User: The target is a VOC domain-containing protein from Bacteroidota.

Target sequence: MSKTQTVFAPLLKIENGITDISFYKRAFNASEHFCFTNDDGSIHVAELDIDGAIFHLHEQMPGSGSCPHKLNDTTVTIGLFTENVHAVFDRAVAAGATIMNPVTDYEYGYRQGDLKDPFGHIWTIQKVI

Starting minibinder sequence: SLKEKFKKEARKLLKKVKDYPSIKKMAKFFIEKDLSPSSIAFLLSSIESQAEKNGLNIRIKIN

Predicted starting complex, target first:
């Protein structure tokens, strides 16, 4: 039995020296498949899972892409589709995310709210309505 | 199998990185766990990047 579906697993860059990525568990109920640290205890790499959707964290490295803090911006927004937009949005704010746009029902048929996580990555919490 | 080729290279790596606990830990995890192909590729790349951070010139090639 094999899956024939294409999937994505984004790699989110974070600052060097980060020791606590528990935001993702608290905000999105993410589970950790693995997390490895440098000798000083800072995070080198992690694989996380939100309801079967895999994404990765990696500390920034020269020549390999920069984290949002270094860029003072991002080039990607992560869309998180969930039935419970308000609840997830509020839980992420309580976990330490910053509100960029409050949850709104838009005329194009989406309920959406935008958050910046503590590492500077932008998430749209959304559903089709 | 491709997984066994990767594990063989990881075991060779353990001998080279005896003084680098963080790299050893990742290599041991890779050898001991039955990882998906995507997790294998990601973790191998991460081992190489941590080696580079420590000034090691390590490339893991699987053919």
């Amino acid at each position: 039995m094999s899956k024939t579906q294409t999937v994505f697993a984004p790699l989110l860059k974070i600052e060097n020296g980060i020791t606590d990525i528990s935001f993702y568990k608290r905000a999105f109920n993410a589970s950790e498949h693995f997390c490895f640290t440098n000798d000083d205890g800072s995070i080198h790499v992690a694989e996380l899972d939100i309801d079967g959707a895999i994404f990765h964290l990696h500390e920034q490295m020269p020549g390999s892409g920069s984290c949002p803090h270094k860029l003072n911006d991002t080039t990607v927004t992560i869309g998180l589709f969930t039935e419970n937009v308000h609840a997830v949005f509020d839980r992420a704010v309580a976990a330490g995310a910053t509100i960029m746009n409050p949850v709104t029902d838009y005329e194009y048929g989406y309920r959406q709210g935008d958050l910046k996580d503590p590492f500077g990555h932008i998430w749209t919490i959304q559903k089709v309505i | 199998s491709l997984k066994e080729k990767f594990k063989k290279e990881a075991r060779k790596l353990l001998k080279k990185v005896k003084d680098y606990p963080s790299i050893k830990k990742m290599a041991k995890f890779f050898i001991e766990k039955d990882l998906s192909p995507s997790s294998i590729a990601f973790l191998l790349s991460s081992i190489e990047s941590q080696a580079e951070k420590n000034g090691l010139n390590i490339r893991i090639k699987i053919n």

All structures and effects here are computed predictions, with no binding measurements behind them.

The first mutant is E52A, in helix 3 of the binder. The starting design has no reliable pose, so Glu52 has no assignable partner. Tell me if the swap is predicted to compromise binding.

Reply: Yes, predicted binding is compromised, and the starting design remains the incumbent. The mutant has no reliable pose either, so contacts cannot explain the loss.

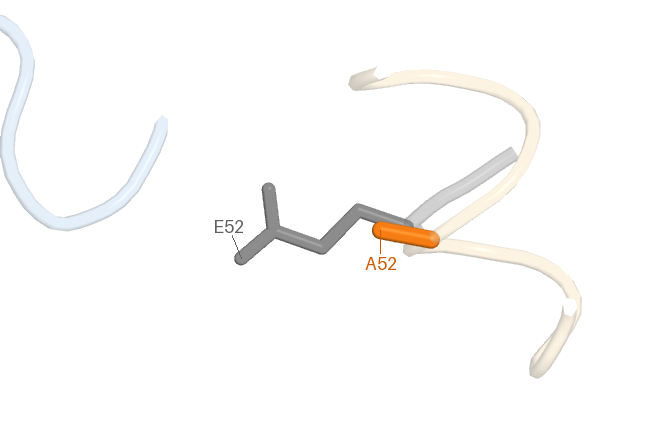
E52A, with the old side chain gray and the new one orange; target residues, blue in close-ups, are too distant to appear. Dashes in these pictures mark polar contacts in a single prediction; only those that persist from model to model count as bonds in the text.

User: Binder residues Ser22 and Phe29 in helix 2 and Ser46 in helix 3 also lack defined partners. How should the S22L, F29L, S46A mutant rank against the incumbent?

Reply: About level in predicted binding, so the swaps are dropped. The binder still finds no settled position.

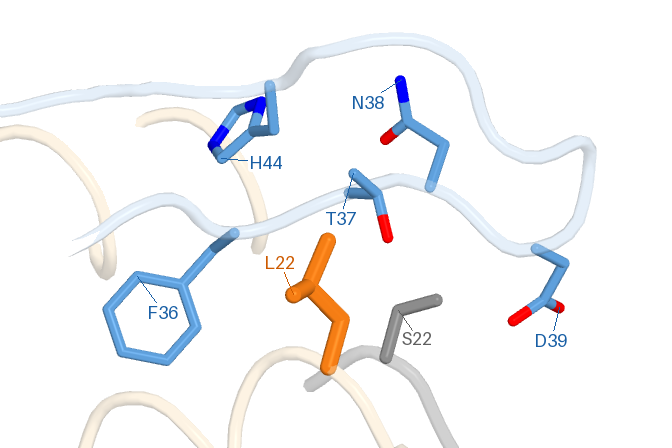
S22L beside target Phe36, Thr37, Asn38, Asp39 and His44.

User: K25R replaces a helix 2 lysine whose contacts are undefined. Tell me whether the mutant gains or loses predicted affinity.

Reply: It loses predicted affinity and is set aside. Arginine keeps the positive charge, and without a trustworthy pose the cause is unclear.

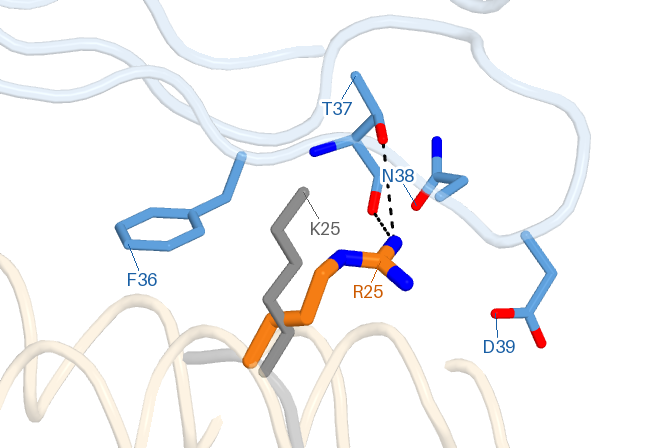
K25R beside target Phe36, Thr37, Asn38 and Asp39.

User: F42L, L43R and K53I all alter helix 3 residues with no established partners. Would you expect them to loosen the binder's hold?

Reply: Yes, the predicted hold loosens. The swaps remove a ring and relocate a positive charge, but no dependable pose shows which matters.

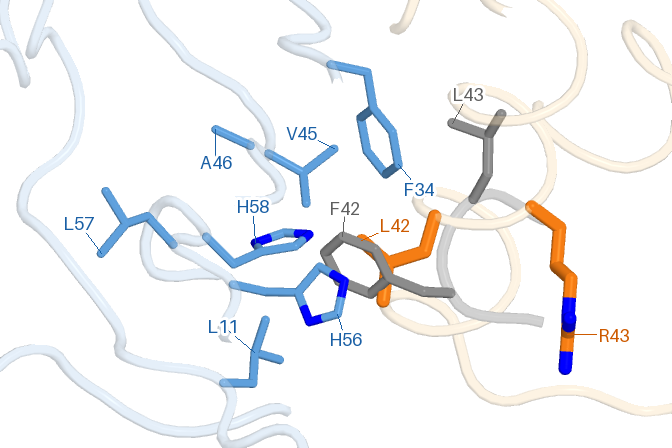
F42L and L43R near target Leu11, Phe34, Val45 and His56.

User: S46G removes the side chain of the binder's Ser46, which has no defined contact. Categorise its predicted effect: affinity-enhancing, affinity-reducing or affinity-neutral.

Reply: Affinity-enhancing in the prediction, and this mutant becomes the incumbent. A well-defined pose appears, with the Gly46 backbone hydrogen-bonded to target His44. Having no side chain probably lets helix 3 lie closer to the target's strands.

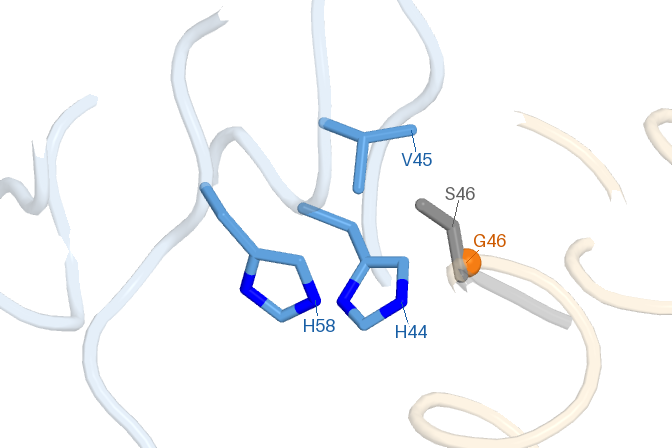
S46G beside target His44, Val45 and His58.

User: Now take F29Y, F42E and K53R. In the incumbent, Phe29 rests on target Phe34 and Phe36, and Phe42 nestles among target Leu11, Phe34, Val45, Ala46 and His56. The binder's Lys53 hydrogen-bonds to target Asn38, forms a salt bridge with Glu59 and touches Met61. Is predicted binding compromised?

Reply: Yes, predicted binding is compromised, and the incumbent stays. The pose becomes uncertain. A carboxylate in the largely nonpolar site around position 42 is a likely cause, though that swap is not isolated.

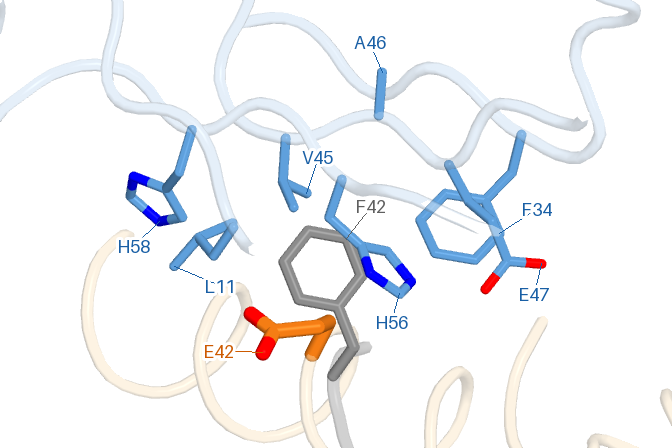
F42E among target Leu11, Phe34, Val45, Ala46 and His56.

User: The binder's Met26 lies against target Phe36 and His44, its Leu43 against Phe34 and Phe36, and its Lys53 pairs with Glu59. Where should the M26W, L43F, K53Y mutant rank?

Reply: Far below the incumbent in predicted binding, with no reliable pose. The bulkier rings may crowd the interface, and tyrosine cannot replace the salt bridge.

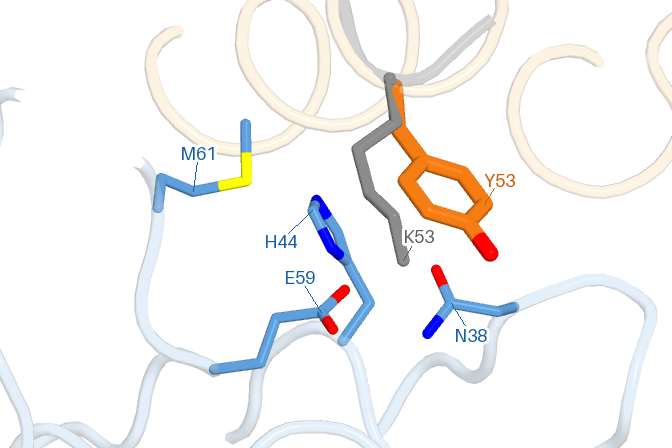
K53Y, laid onto the earlier design's pose, near target Asn38, His44, Glu59 and Met61.

User: Consider F29Y, G46A and E52R. The binder's Phe29 touches target Phe34 and Phe36, its Gly46 bonds to His44, and its Glu52 leans on Met61. Does the mutant gain or lose predicted affinity?

Reply: It loses predicted affinity, although a pose survives. Tyr29 keeps both aromatic partners and adds a hydrogen bond to the backbone of target His33. Ala46 retains the bond to target His44 and touches Val45. However, Arg52 makes no lasting contact, and the binder's Phe42 loses target Ala46. The added methyl may nudge helix 3 outward, but any of the swaps could contribute.

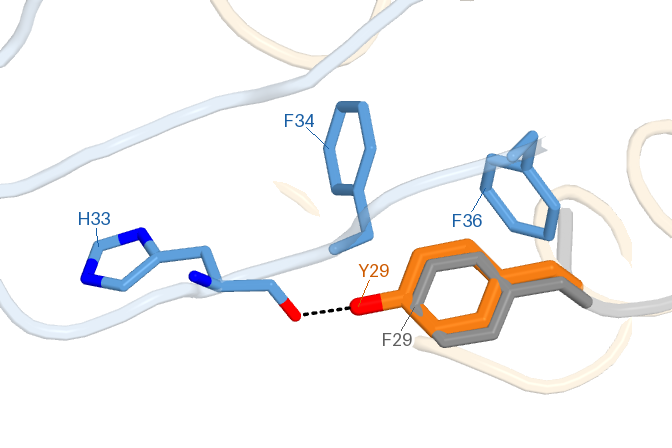
F29Y beside target His33, Phe34 and Phe36.

User: The binder's Leu43 covers target Phe34 and Phe36, its Gly46 bonds to His44, and its Asn54 has no steady partner. Would you expect L43M, G46S and N54H to loosen the hold?

Reply: Yes, the predicted hold loosens greatly, and the pose is no longer defined. Restoring serine at 46 undoes the earlier helpful swap, making it the leading suspect.

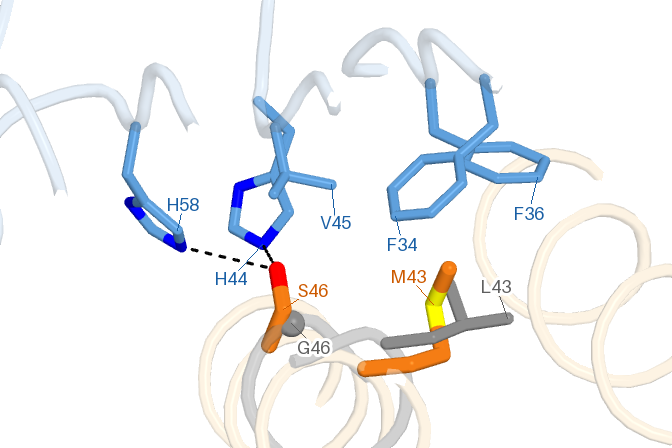
G46S and L43M near target Phe34, Phe36, His44 and Val45.

User: The binder's Ser22 hydrogen-bonds to the side chain and backbone of target Asp39, while its Phe29 and Phe42 cover the patch around target Phe34. Categorise the predicted effect of S22A, F29Y and F42N.

Reply: Strongly affinity-reducing, as modelled, with no settled pose. Alanine lacks the bonding hydroxyl, and asparagine is a small, polar substitute for a phenyl ring. Both plausibly cost something.

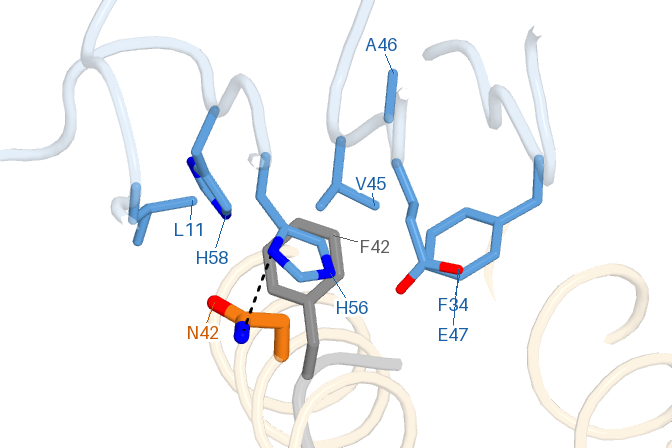
F42N among target Leu11, Phe34, Val45 and His56.

User: The binder's Lys25 lies on target Phe36, its Phe42 fills the site by Leu11 and Val45, and its Lys53 pairs with Glu59. Tell me if K25R, F42Y and K53T compromise predicted binding.

Reply: Yes, predicted binding is severely compromised, and the binder cannot be placed reliably. Tyrosine's hydroxyl may fit poorly at 42, while threonine has neither lysine's reach nor its charge.

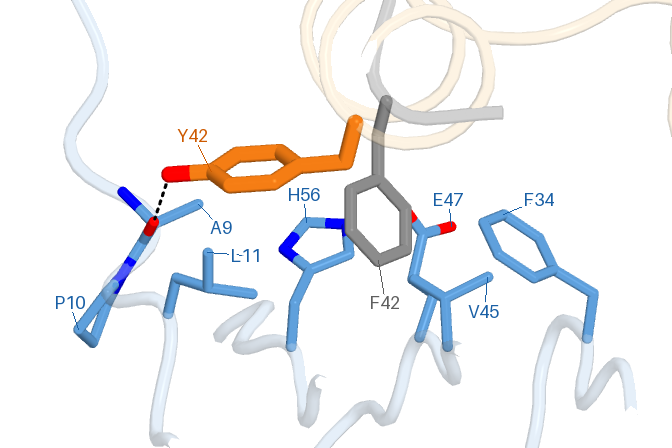
F42Y near target Ala9, Pro10, Leu11 and Phe34.

User: The binder's Pro21 grazes target Asp39, its Met26 contacts Phe36 and His44, and its Lys53 reaches Asn38, Glu59 and Met61. How should the P21K, M26A, K53Y mutant rank?

Reply: Far below the incumbent in predicted binding. No dependable pose remains. Trimming methionine probably leaves a gap over the target's rings, and the charge at 53 is again gone.

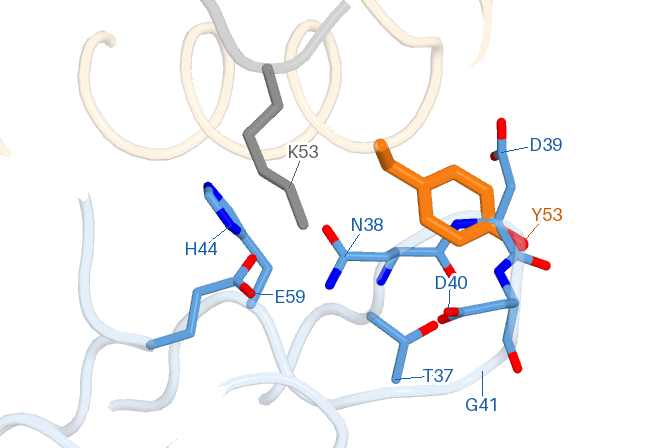
K53Y, laid onto the earlier design's pose, near target Asn38, Asp39, His44 and Glu59.

User: Next come S39A, F42L and Q50R. The binder's Ser39 hydrogen-bonds to target Glu47, its Phe42 sits by Leu11 and Val45, and its Gln50 bonds to Asn38 and His44. Is predicted affinity gained or lost?

Reply: Much predicted affinity is lost, along with a clear pose. A missing hydroxyl, an underfilled site at 42 and a bulky charge beside target His44 are all possible causes.

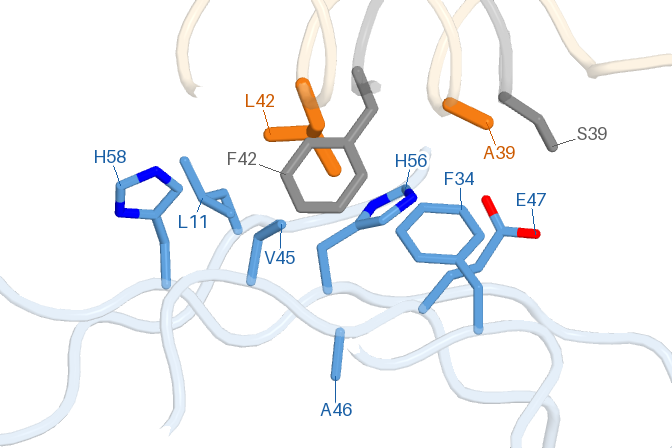
F42L and S39A near target Leu11, Phe34, Val45 and Glu47.

User: The binder's Phe29, Phe42 and Leu43 all converge on target Phe34. Would you expect F29Y, F42W and L43Q to loosen the hold?

Reply: Yes, the modelled hold loosens sharply, leaving the pose uncertain. Tryptophan may be too large for its site, and glutamine brings a polar amide to an aromatic surface. The S46G mutant remains the incumbent.

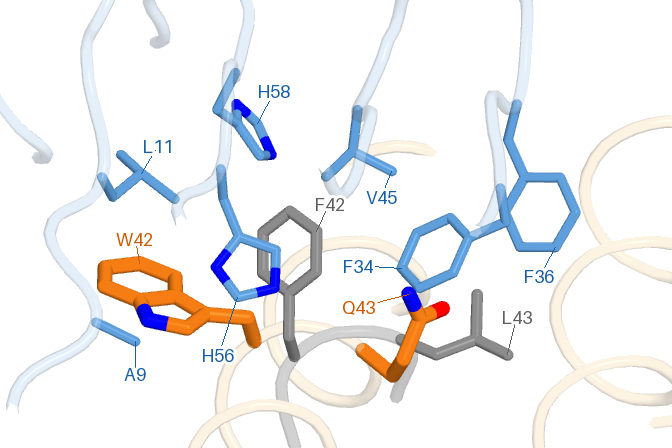
F42W and L43Q near target Leu11, Phe34, Phe36 and His56.

User: Ser45, in the binder's helix 3, has no consistent target contact. Categorise the predicted effect of S45G.

Reply: Affinity-enhancing in the prediction, so it joins S46G in the incumbent. Gly45 has no steady partner either, so contacts do not explain the gain.

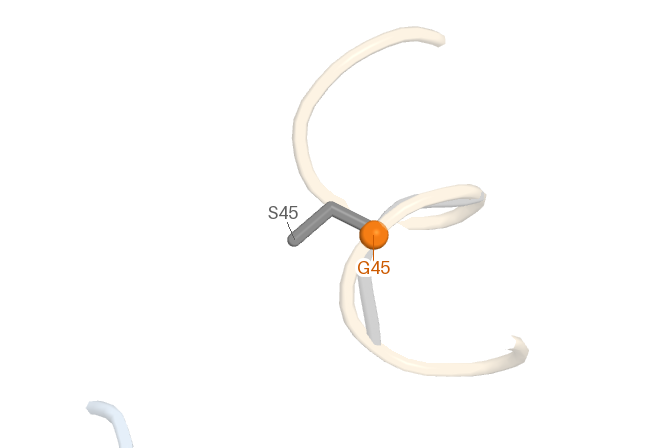
S45G, with no target residue near enough to draw.

User: L43A shortens the binder leucine that rests on target Phe34 and Phe36. Tell me if it compromises predicted binding.

Reply: Yes, predicted binding suffers badly, and the swap is dropped. The pose becomes unreliable. Here the effect belongs to a single swap, and alanine is probably too short to cover the two rings.

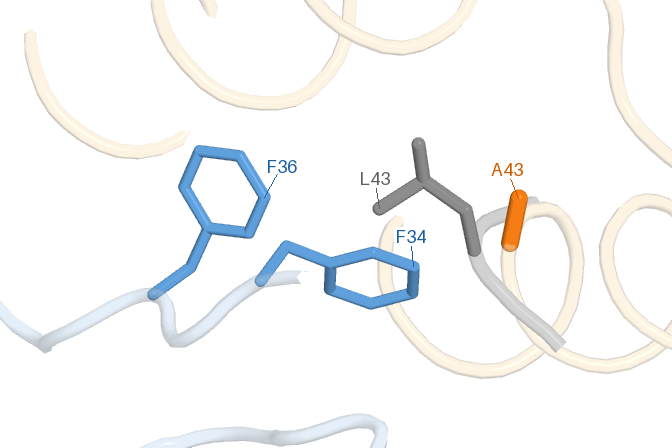
L43A beside target Phe34 and Phe36.

User: The binder's Lys8, in helix 1, and Leu44, in helix 3, have no steady target partners. Its Gln50 hydrogen-bonds to target Asn38 and lies against His44, also bonding to it through the backbone. How should the K8A, L44I, Q50L mutant rank?

Reply: Above the incumbent in predicted binding, so all three swaps carry forward. Leu50 gives up the bond to target Asn38 but keeps both interactions with His44, and the binder's Lys53 now presses against Asn38. Leucine may suit the face of the histidine ring. Ala8 and Ile44 make no lasting target contact, yet their contribution cannot be excluded.

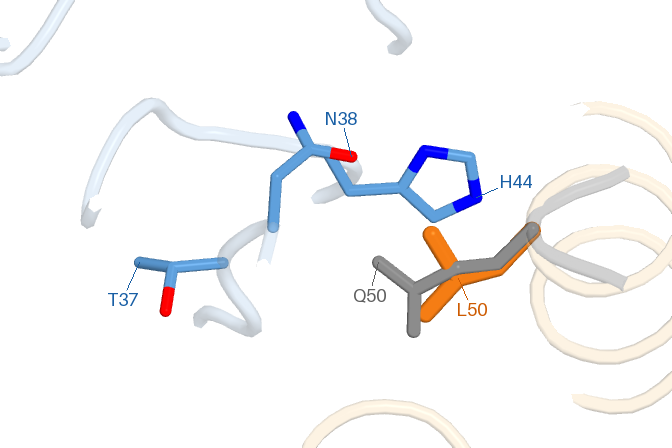
Q50L beside target Thr37, Asn38 and His44.

User: The binder's Ala27, in helix 2, and Pro37 and Asn54, in helix 3, all lack steady target contacts. Tell me whether the A27I, P37E, N54H mutant gains or loses predicted affinity.

Reply: It gains predicted affinity and becomes the incumbent. His54 only brushes target Asp39, and Ile27 and Glu37 have no regular partners. The binder's Ser22 even loses contacts with target Thr37 and Asn38 and a backbone bond to Asp39. The contacts therefore explain little; the swaps might instead steady the binder's own fold.

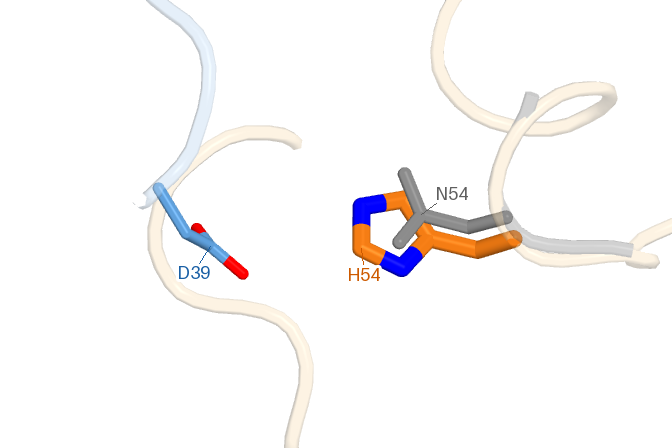
N54H beside target Asp39.

User: Which design is best overall, and what does this target want from a binder?

Reply: That last incumbent, carrying K8A, A27I, P37E, L44I, S45G, S46G, Q50L and N54H. Its predicted binding is far better than the start's, and its interface is confidently modelled.

Final sequence: SLKEKFKAEARKLLKKVKDYPSIKKMIKFFIEKDLSESSIAFLIGGIESLAEKHGLNIRIKIN

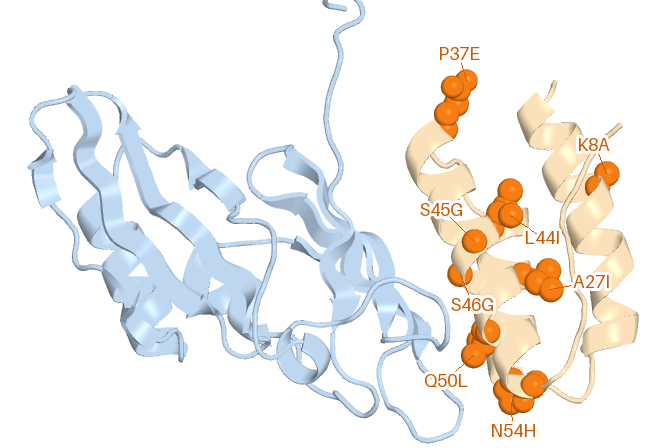
The final complex, with the target pale blue, the binder pale orange and side chains that differ from the start as orange spheres.

The predictions favor nonpolar cover for the target's strands. The binder's Phe29 and Leu43 sit on target Phe34 and Phe36, with its Lys25 and Met26 also against Phe36, while its Phe42 fits among target Leu11, Phe34, Val45, Ala46 and His56. Glycine is favored at binder positions 45 and 46, each supported by a single swap, and leucine suits position 50 beside target His44.

Polar contacts surround this core. The binder's Ser22 bonds to target Asp39, its Ser39 to Glu47, and its Ser49 to His44 and His58. Its long, positive Lys53 reaches target Asn38 and Glu59.

The clearest predicted warning at the interface is against shrinking the binder's Leu43. Every mutant that replaces its Phe42 or Lys53, or restores a side chain at 46, also fares worse, though always alongside other swaps. The predictions favor keeping those residues and avoiding extra bulk or polarity in the core.